Substitutions in a nanobody against LicT

The target is the transcription antiterminator LicT: MTYHLVNAKSDVAQVQETIQITNLINGIIDIIQLQYSMQLDTSSFNYSRFISHLRILLVRFLRNKHRDEAPLDPAMLGFMKIKYSKAYETADRIAIYLQAKMNWTLDTDDKFYLVLHIWRVTSRQEN

The starting nanobody, numbered sequentially along its chain: QVQLVESGGGLVQPGGSLRLSCVDSRSISDFLILNWYRQAPGKERELVAALFSDGAAFYADSVKGRFTISRDNAKNTVYLQMRDLKPEDTAVYYCNLYDIDYGRHSPWGQGTQVTVSS

Here is the predicted structure of the unmutated complex.
């Protein structure tokens, strides 16, 4: 009895995690598309790479793992806030969304990562 | 594999100029951010300048207005033009590529020494 309950709960938990990650990704894509008044090209290489990296980010948060060292100078974020303001504002909205949904707090490196990827996928829809 | 080679350093008097070069065996247009760092003796390595793939350039406050980062894609070369050099600019200078897909800096090269003697 106990063995069956543990297995059933484990399977349900894995399905719920997959659904939760998928829902979070969809919400993030919706935020980007609304902010830019565009439909992202889901067939593009840049979109596929963005989705892949987004899953890695979200799984890391779900499993409470730290990323490897990859920081840029904090002054770079200030520069990007001015120069890539729309991508930066969009990343802020995503950070708020993730905080509200999951109580996750994005650090400066997570935000920088999002800004660059948002800028890449919105500026260079596939050629 | 990425292999970056820095050159153009040397001994210069205060107020002088140098142009640093960084050559990559692969196309530098494949990376989103091209960087110059420097490390003075006993100090941490610090970001000096960065060039984004759209041509936007970031400069540390200490070098703004004196340094210019640029690239020549035909030669796979990144440049750092340094003008009005000061003794505090004395350091080993390193170029670097940031790979956004992996969130990693390219391997550090040996760098090129810049010495500004008063």
């Amino acid at each position: 009895m106990t063995y069956h309950l543990v297995n059933a709960k484990s399977d349900v938990a894995q399905v719920q995690e997959t659904i939760q990650i998928t829902n979070l990704i969809n919400g993030i894509i919706d935020i980007i598309q609304l902010q830019y008044s565009m439909q992202l090209d889901t067939s593009s290489f840049n979109y596929s790479r963005f989705i892949s990296h987004l899953r890695i980010l979200l799984v890391r948060f779900l499993r409470n793992k730290h990323r490897d060292e990859a920081p840029l100078d904090p002054a770079m974020l200030g520069f990007m806030k001015i120069k890539y303001s729309k991508a930066y504002e969009t990343a802020d909205r995503i950070a708020i969304y993730l905080q509200a949904k999951m109580n996750w707090t994005l650090d400066t490196d997570d935000k920088f990562y999002l800004v660059l990827h948002i800028w890449r996928v919105t500026s260079r829809q596939e050629n | 594999q990425v292999q970056l080679v820095e050159s153009g350093g040397g001994l210069v008097q205060p107020g002088g100029s140098l142009r640093l070069s960084c050559v990559d065996s692969r196309s530098i247009s494949d990376f989103l951010i091209l960087n110059w760092y420097r490390q003075a003796p006993g100090k941490e390595r610090e970001l000096v300048a960065a060039l984004f793939s759209d041509g936007a350039a970031f400069y540390a406050d200490s070098v703004k207005g004196r340094f210019t980062i640029s690239r020549d894609n035909a030669k796979n070369t990144v440049y750092l033009q340094m003008r009005d050099l000061k003794p505090e600019d004395t350091a080993v200078y390193y170029c670097n590529l940031y790979d956004i897909d992996y969130g990693r800096h390219s391997p550090w090269g040996q760098g090129t020494q810049v010495t500004v003697s008063s």

All structures and all effects of sequence changes described here are computed, not measured.

1. For I100T with G103W, both in CDR3, the predicted binding verdict is neutral against the template, the best design so far. Ile100 packs against target Leu116 and His117, whereas the polar Thr100 hydrogen-bonds to target Arg49 and the backbone of His53. Gly103 hardly reaches the target, but Trp103 meets its Leu57, Arg60 and Arg67. Gains and losses may cancel, and the starting design remains the template.

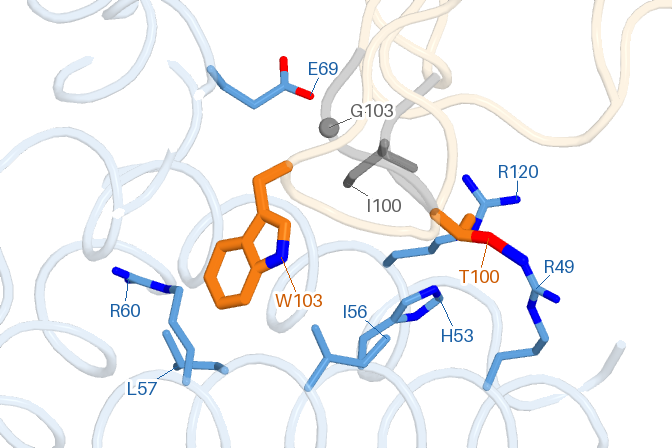
I100T and G103W near target Arg49, His53, Leu57 and Arg60, with old side chains gray, new ones orange and target residues blue. Each close-up shows one of several predicted models, with close polar atoms joined by dashes; a bond that most other predictions lack is treated as absent in the text.

2. It would seem that F52L with F58W, in CDR2, leaves predicted affinity lower. Both phenylalanines lie against a hydrophobic patch around target Met76 and Phe79. The smaller Leu52 keeps target Phe79 and Tyr84 but loses Met76 and Met80, and the bulkier Trp58 also loses Met76. Poorer coverage of these methionines is a plausible cause, and neither substitution is kept.

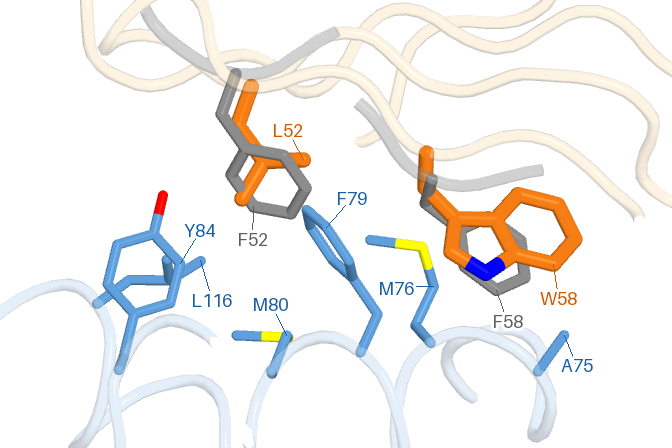
F52L and F58W beside target Met76, Phe79, Met80 and Tyr84.

3. Once I33F and F52V are made, the binder is expected to grip more loosely than the template. In CDR1, Phe33 exchanges target Leu116 for Met76 and Phe112. Val52 touches only target Leu116, giving up Met76, Phe79, Met80 and Tyr84. Valine is probably too short to span that patch, though the pair cannot be judged separately.

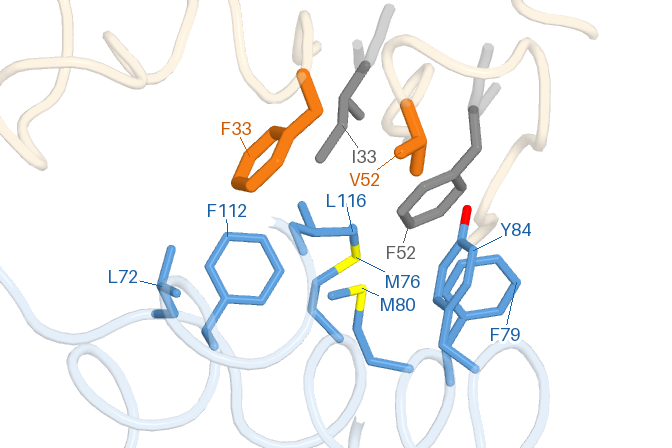
I33F and F52V among target Met76, Phe79, Phe112 and Leu116.

4. What F52G with I100R does to binding, by prediction, is weaken it greatly. No reliable pose emerges, so the new contacts are unknown. On chemical grounds, glycine removes the ring covering the target's hydrophobic patch, while arginine brings positive charge near target Arg49 and Arg120.

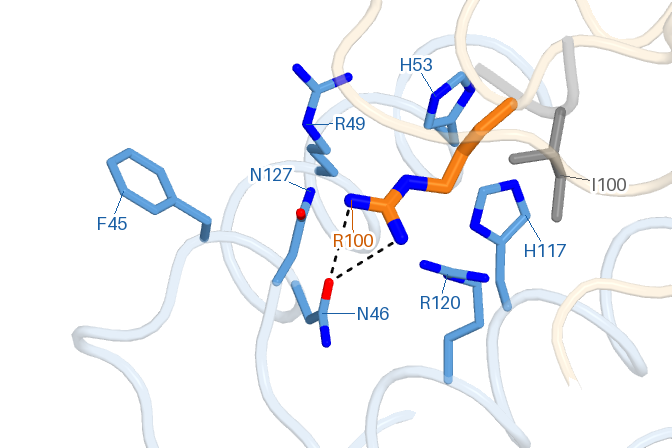
I100R with target Arg49, His53, His117 and Arg120.

5. In silico, the I33V and F58Q mutant's affinity declines relative to the template. Val33 touches target Met76 instead of Leu116, and the polar Gln58 keeps target Phe79 and gains Ile82 but leaves Ala75 and Met76. The binder shifts, and its Asp54 loses a hydrogen bond to target Tyr84. The ring at 58 may help hold CDR2 in place.

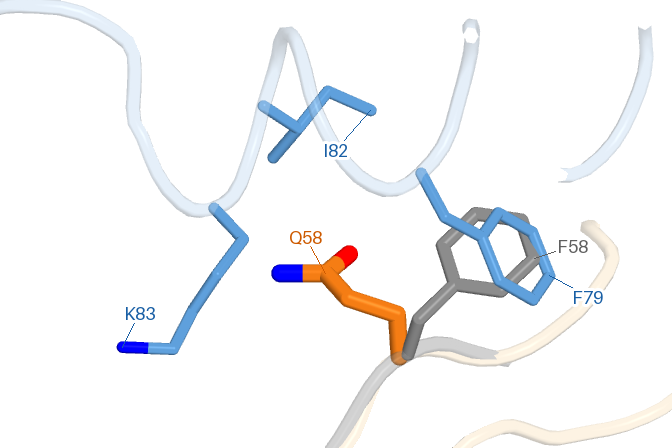
F58Q near target Phe79, Ile82 and Lys83, with the old binder laid onto the new pose.

6. Carrying D54L and F58W, the binder is predicted to be impaired in binding. Asp54 hydrogen-bonds to target Tyr84 and rests against Trp119. Leucine cannot make that side-chain bond and retains only Trp119. Trp58 keeps just target Phe79, again covering less of the patch than phenylalanine despite its size. The template stands.

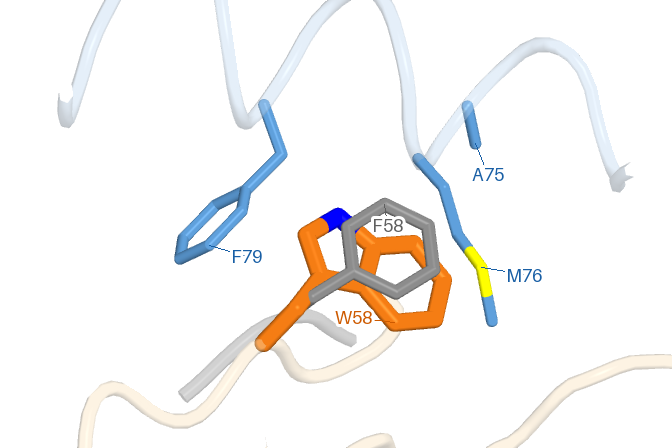
F58W beside target Ala75, Met76 and Phe79.

7. For S53P with Y102R, the computed verdict is favorable. Ser53 in CDR2 only grazes target Trp119, while Pro53 packs against it. Proline's ring suits an aromatic surface and may also stiffen the loop. Neither tyrosine nor arginine at CDR3 position 102 has a steady target contact, but the gain cannot be assigned to one substitution. Both enter the template.

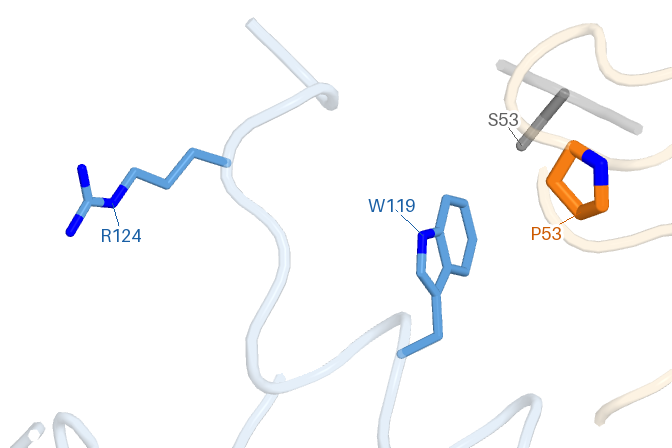
S53P next to target Trp119 and Arg124.

8. F31M with I100V appears to leave predicted affinity about where it was. In CDR1, Phe31 lies against target Trp119 and Arg120, and Met31 keeps Arg120 while trading Trp119 for Leu116. Val100 preserves packing with target Leu116 and His117, though the backbone hydrogen bond to His117 goes. Similar hydrophobic coverage may explain the tie, and the template is unchanged.

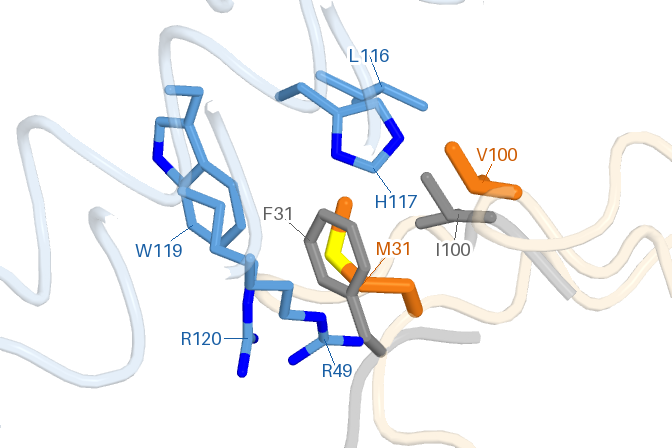
F31M and I100V with target Leu116, His117, Trp119 and Arg120.

9. With F52P and D54E, the binder is expected to hold the target far more loosely. The prediction settles on no dependable pose. Proline lacks phenylalanine's reach and, placed beside the binder's Pro53, could distort CDR2. Glutamate keeps aspartate's charge but may be too long for the bond to target Tyr84. Both explanations are conjecture.

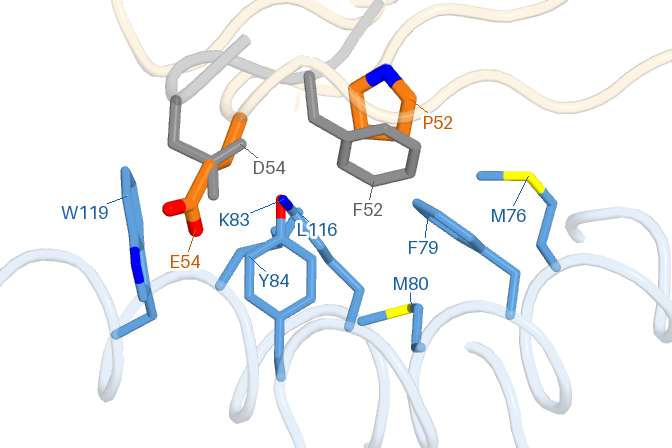
F52P and D54E near target Met76, Phe79, Tyr84 and Trp119.

10. The modelled effect of L34K is to strengthen binding. Neither residue at this CDR1 position makes steady contact with the target, so the effect is presumably indirect. Elsewhere, the binder's Ile33 gains target Met76, and its Tyr98 now packs against target Ala70 and hydrogen-bonds to that residue's backbone. The contacts do not show how lysine brings this about. Lys34 joins the template.

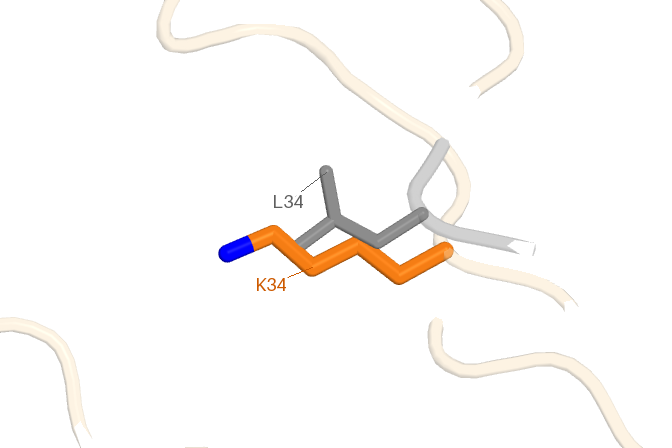
L34K, with no target residue close enough to be drawn.

11. In silico, the Y98P mutant's affinity falls below the template's. Tyr98 in CDR3 reaches Ala70 and Leu72 in a target loop, whereas proline has no hydroxyl and touches target Tyr113 instead. The binder's Phe52 also loses target Met76, and its Phe31 loses target Trp119. Releasing the loop may unsettle the wider interface.

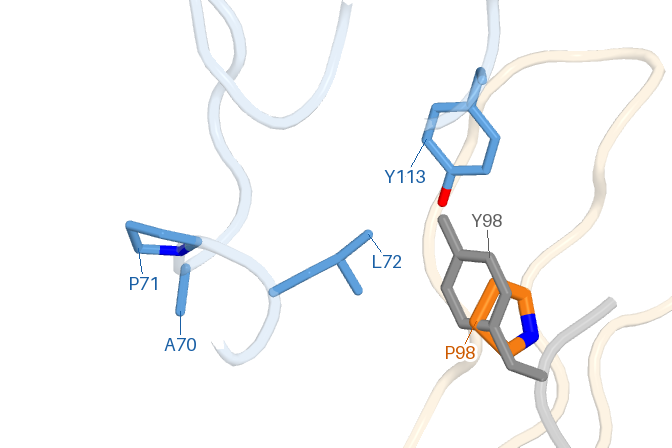
Y98P with target Ala70, Leu72 and Tyr113.

12. Carrying P53K, the binder is severely impaired in predicted binding. The flexible, charged lysine scarcely touches target Trp119, where proline sat snugly, and the binder's Phe31 loses target Trp119 and Arg120. This single substitution suggests that a compact residue suits the site, and Pro53 stays.

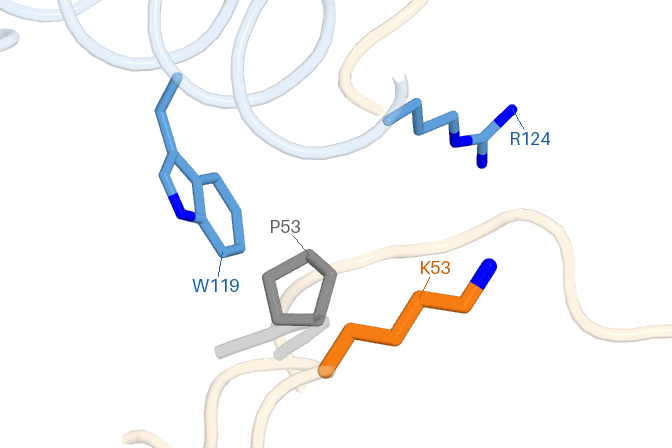
P53K next to target Trp119 and Arg124.

13. For I33L with D54Q, the predicted verdict is strongly unfavorable. Leu33 touches target Met76 just as isoleucine does. Gln54 still packs against target Tyr84 and Trp119, but its hydrogen bond moves from the former to the latter. Farther away, the binder's Tyr98 and Gly103 both lose their hydrogen bonds to target Ala70, which may matter more than the local changes.

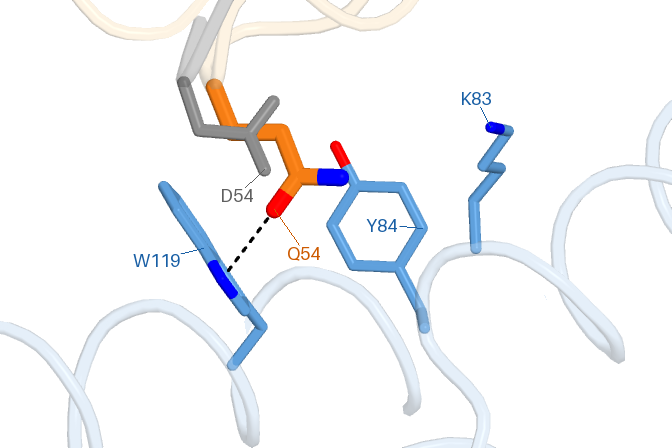
D54Q beside target Lys83, Tyr84 and Trp119.

14. It would seem that F31M alone leaves computed affinity much lower. Met31 touches target Trp119 and Arg120 just as phenylalanine does, so local contacts do not explain the drop. The binder's Tyr98 and Gly103 again let go of target Ala70. F31M was tolerated alongside I100V on an earlier template, so its cost appears to depend on the surrounding sequence.

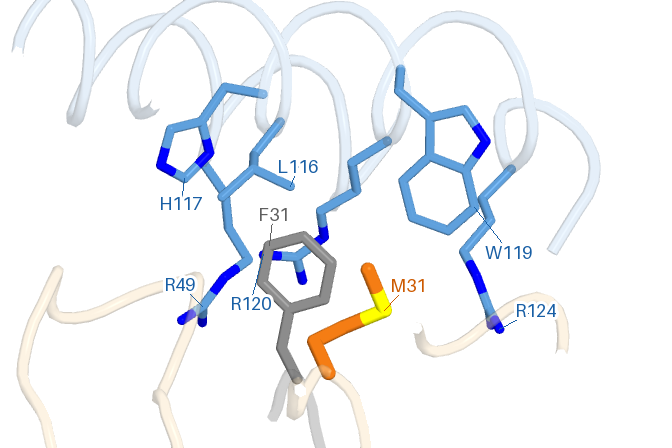
F31M with target Leu116, Trp119 and Arg120.

15. Once Y98A is made, the binder is predicted to grip far less tightly than the template. Like proline, alanine gives up target Ala70 and Leu72 for Tyr113. The pose shifts, taking the binder's Pro53 off target Trp119, and a new salt bridge from its Asp54 to target Lys83 evidently does not compensate. Nothing replaces tyrosine's hold on the loop.

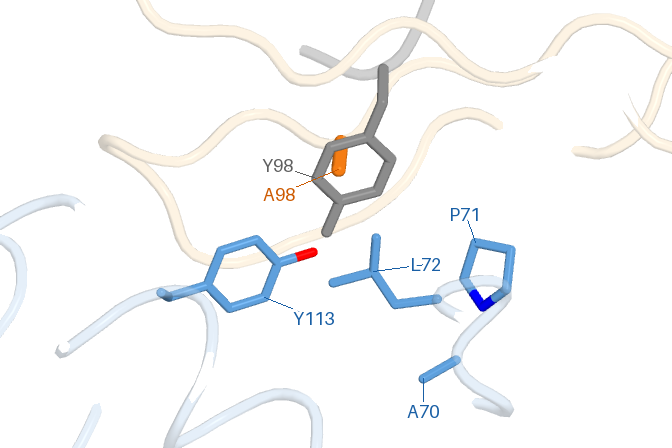
Y98A with target Ala70, Leu72 and Tyr113.

16. The expected effect of I33L with D54S is to weaken binding sharply. Leu33 keeps target Met76, and Ser54 reproduces aspartate's contacts, including the hydrogen bond to target Tyr84. The visible losses lie elsewhere, as the binder's Ala56 leaves target Lys83 and its Tyr98 leaves target Ala70. Both I33L mutants lose Ala70, but both also remove the charge at 54, so the cause remains open.

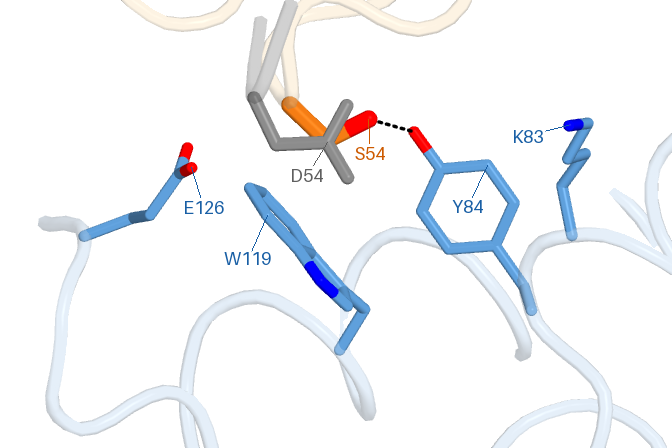
D54S beside target Lys83, Tyr84 and Trp119.

17. In silico, the Y98L and H105Y mutant's affinity improves over the template. Leu98 only brushes target Leu72 and Tyr113, surrendering the bond to Ala70. Also in CDR3, His105 hardly meets the target loop, but Tyr105 packs against Ala70 and hydrogen-bonds to the backbone of Pro71 and Asp73. Tyr105 plausibly takes over the anchoring role left vacant in Y98P and Y98A, although neither substitution is tested alone. Both are kept.

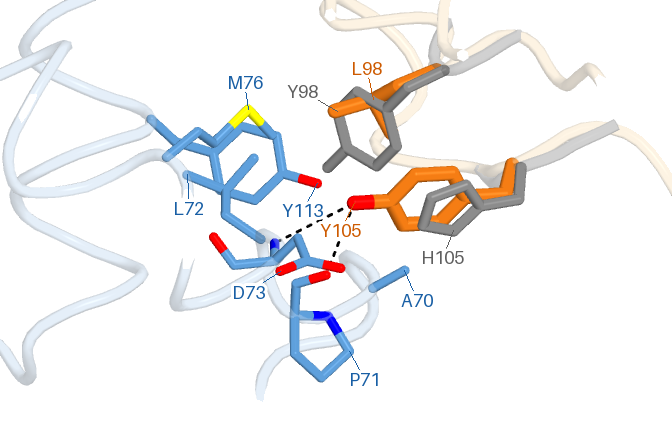
Y98L and H105Y along target Ala70, Pro71, Leu72 and Asp73.

The best design overall carries L34K, S53P, Y98L, Y102R and H105Y. It is predicted to bind far better than the starting nanobody, with a confidently modelled interface.

Final sequence: QVQLVESGGGLVQPGGSLRLSCVDSRSISDFLIKNWYRQAPGKERELVAALFPDGAAFYADSVKGRFTISRDNAKNTVYLQMRDLKPEDTAVYYCNLLDIDRGRYSPWGQGTQVTVSS

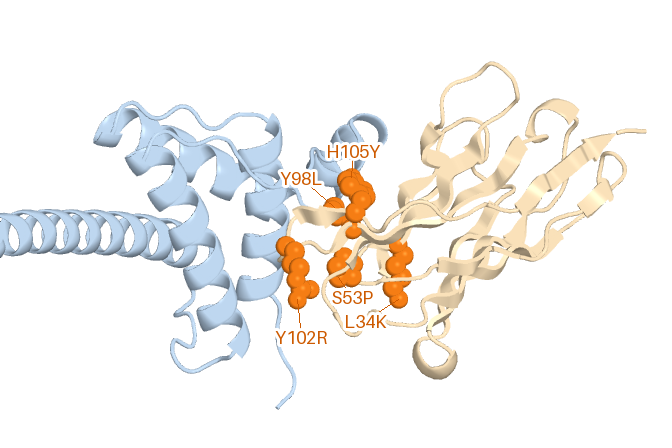
The final complex, with the target pale blue, the binder pale orange and side chains that differ from the start as orange spheres.

Against LicT, the predictions favor phenylalanines at binder positions 52 and 58, covering the helical patch around target Met76 and Phe79. Around target Trp119 they favor aromatic Phe31, compact Pro53 and Asp54, which hydrogen-bonds to target Tyr84. Hydrophobic Ile100 covers target Leu116 and His117, with some apparent room for variation. The final model also pairs opposite charges: binder Asp30 and Asp101 with target Arg49, Asp101 with target Arg120, and binder Arg104 with target Asp68. These positions are not themselves varied.

The predictions also favor a hold on the target loop from Ala70 to Asp73, through a CDR3 tyrosine at 98 or 105 that bonds to its backbone, supported by the backbone of Gly103. Lys34 is favored without steady contact of its own. They disfavor lysine at 53 and removing Tyr98 without another anchor. Every mutant that replaces Ile33, Phe52, Asp54 or Phe58 also fares worse, though each carries a second substitution, so those positions are best left alone even when a replacement looks conservative.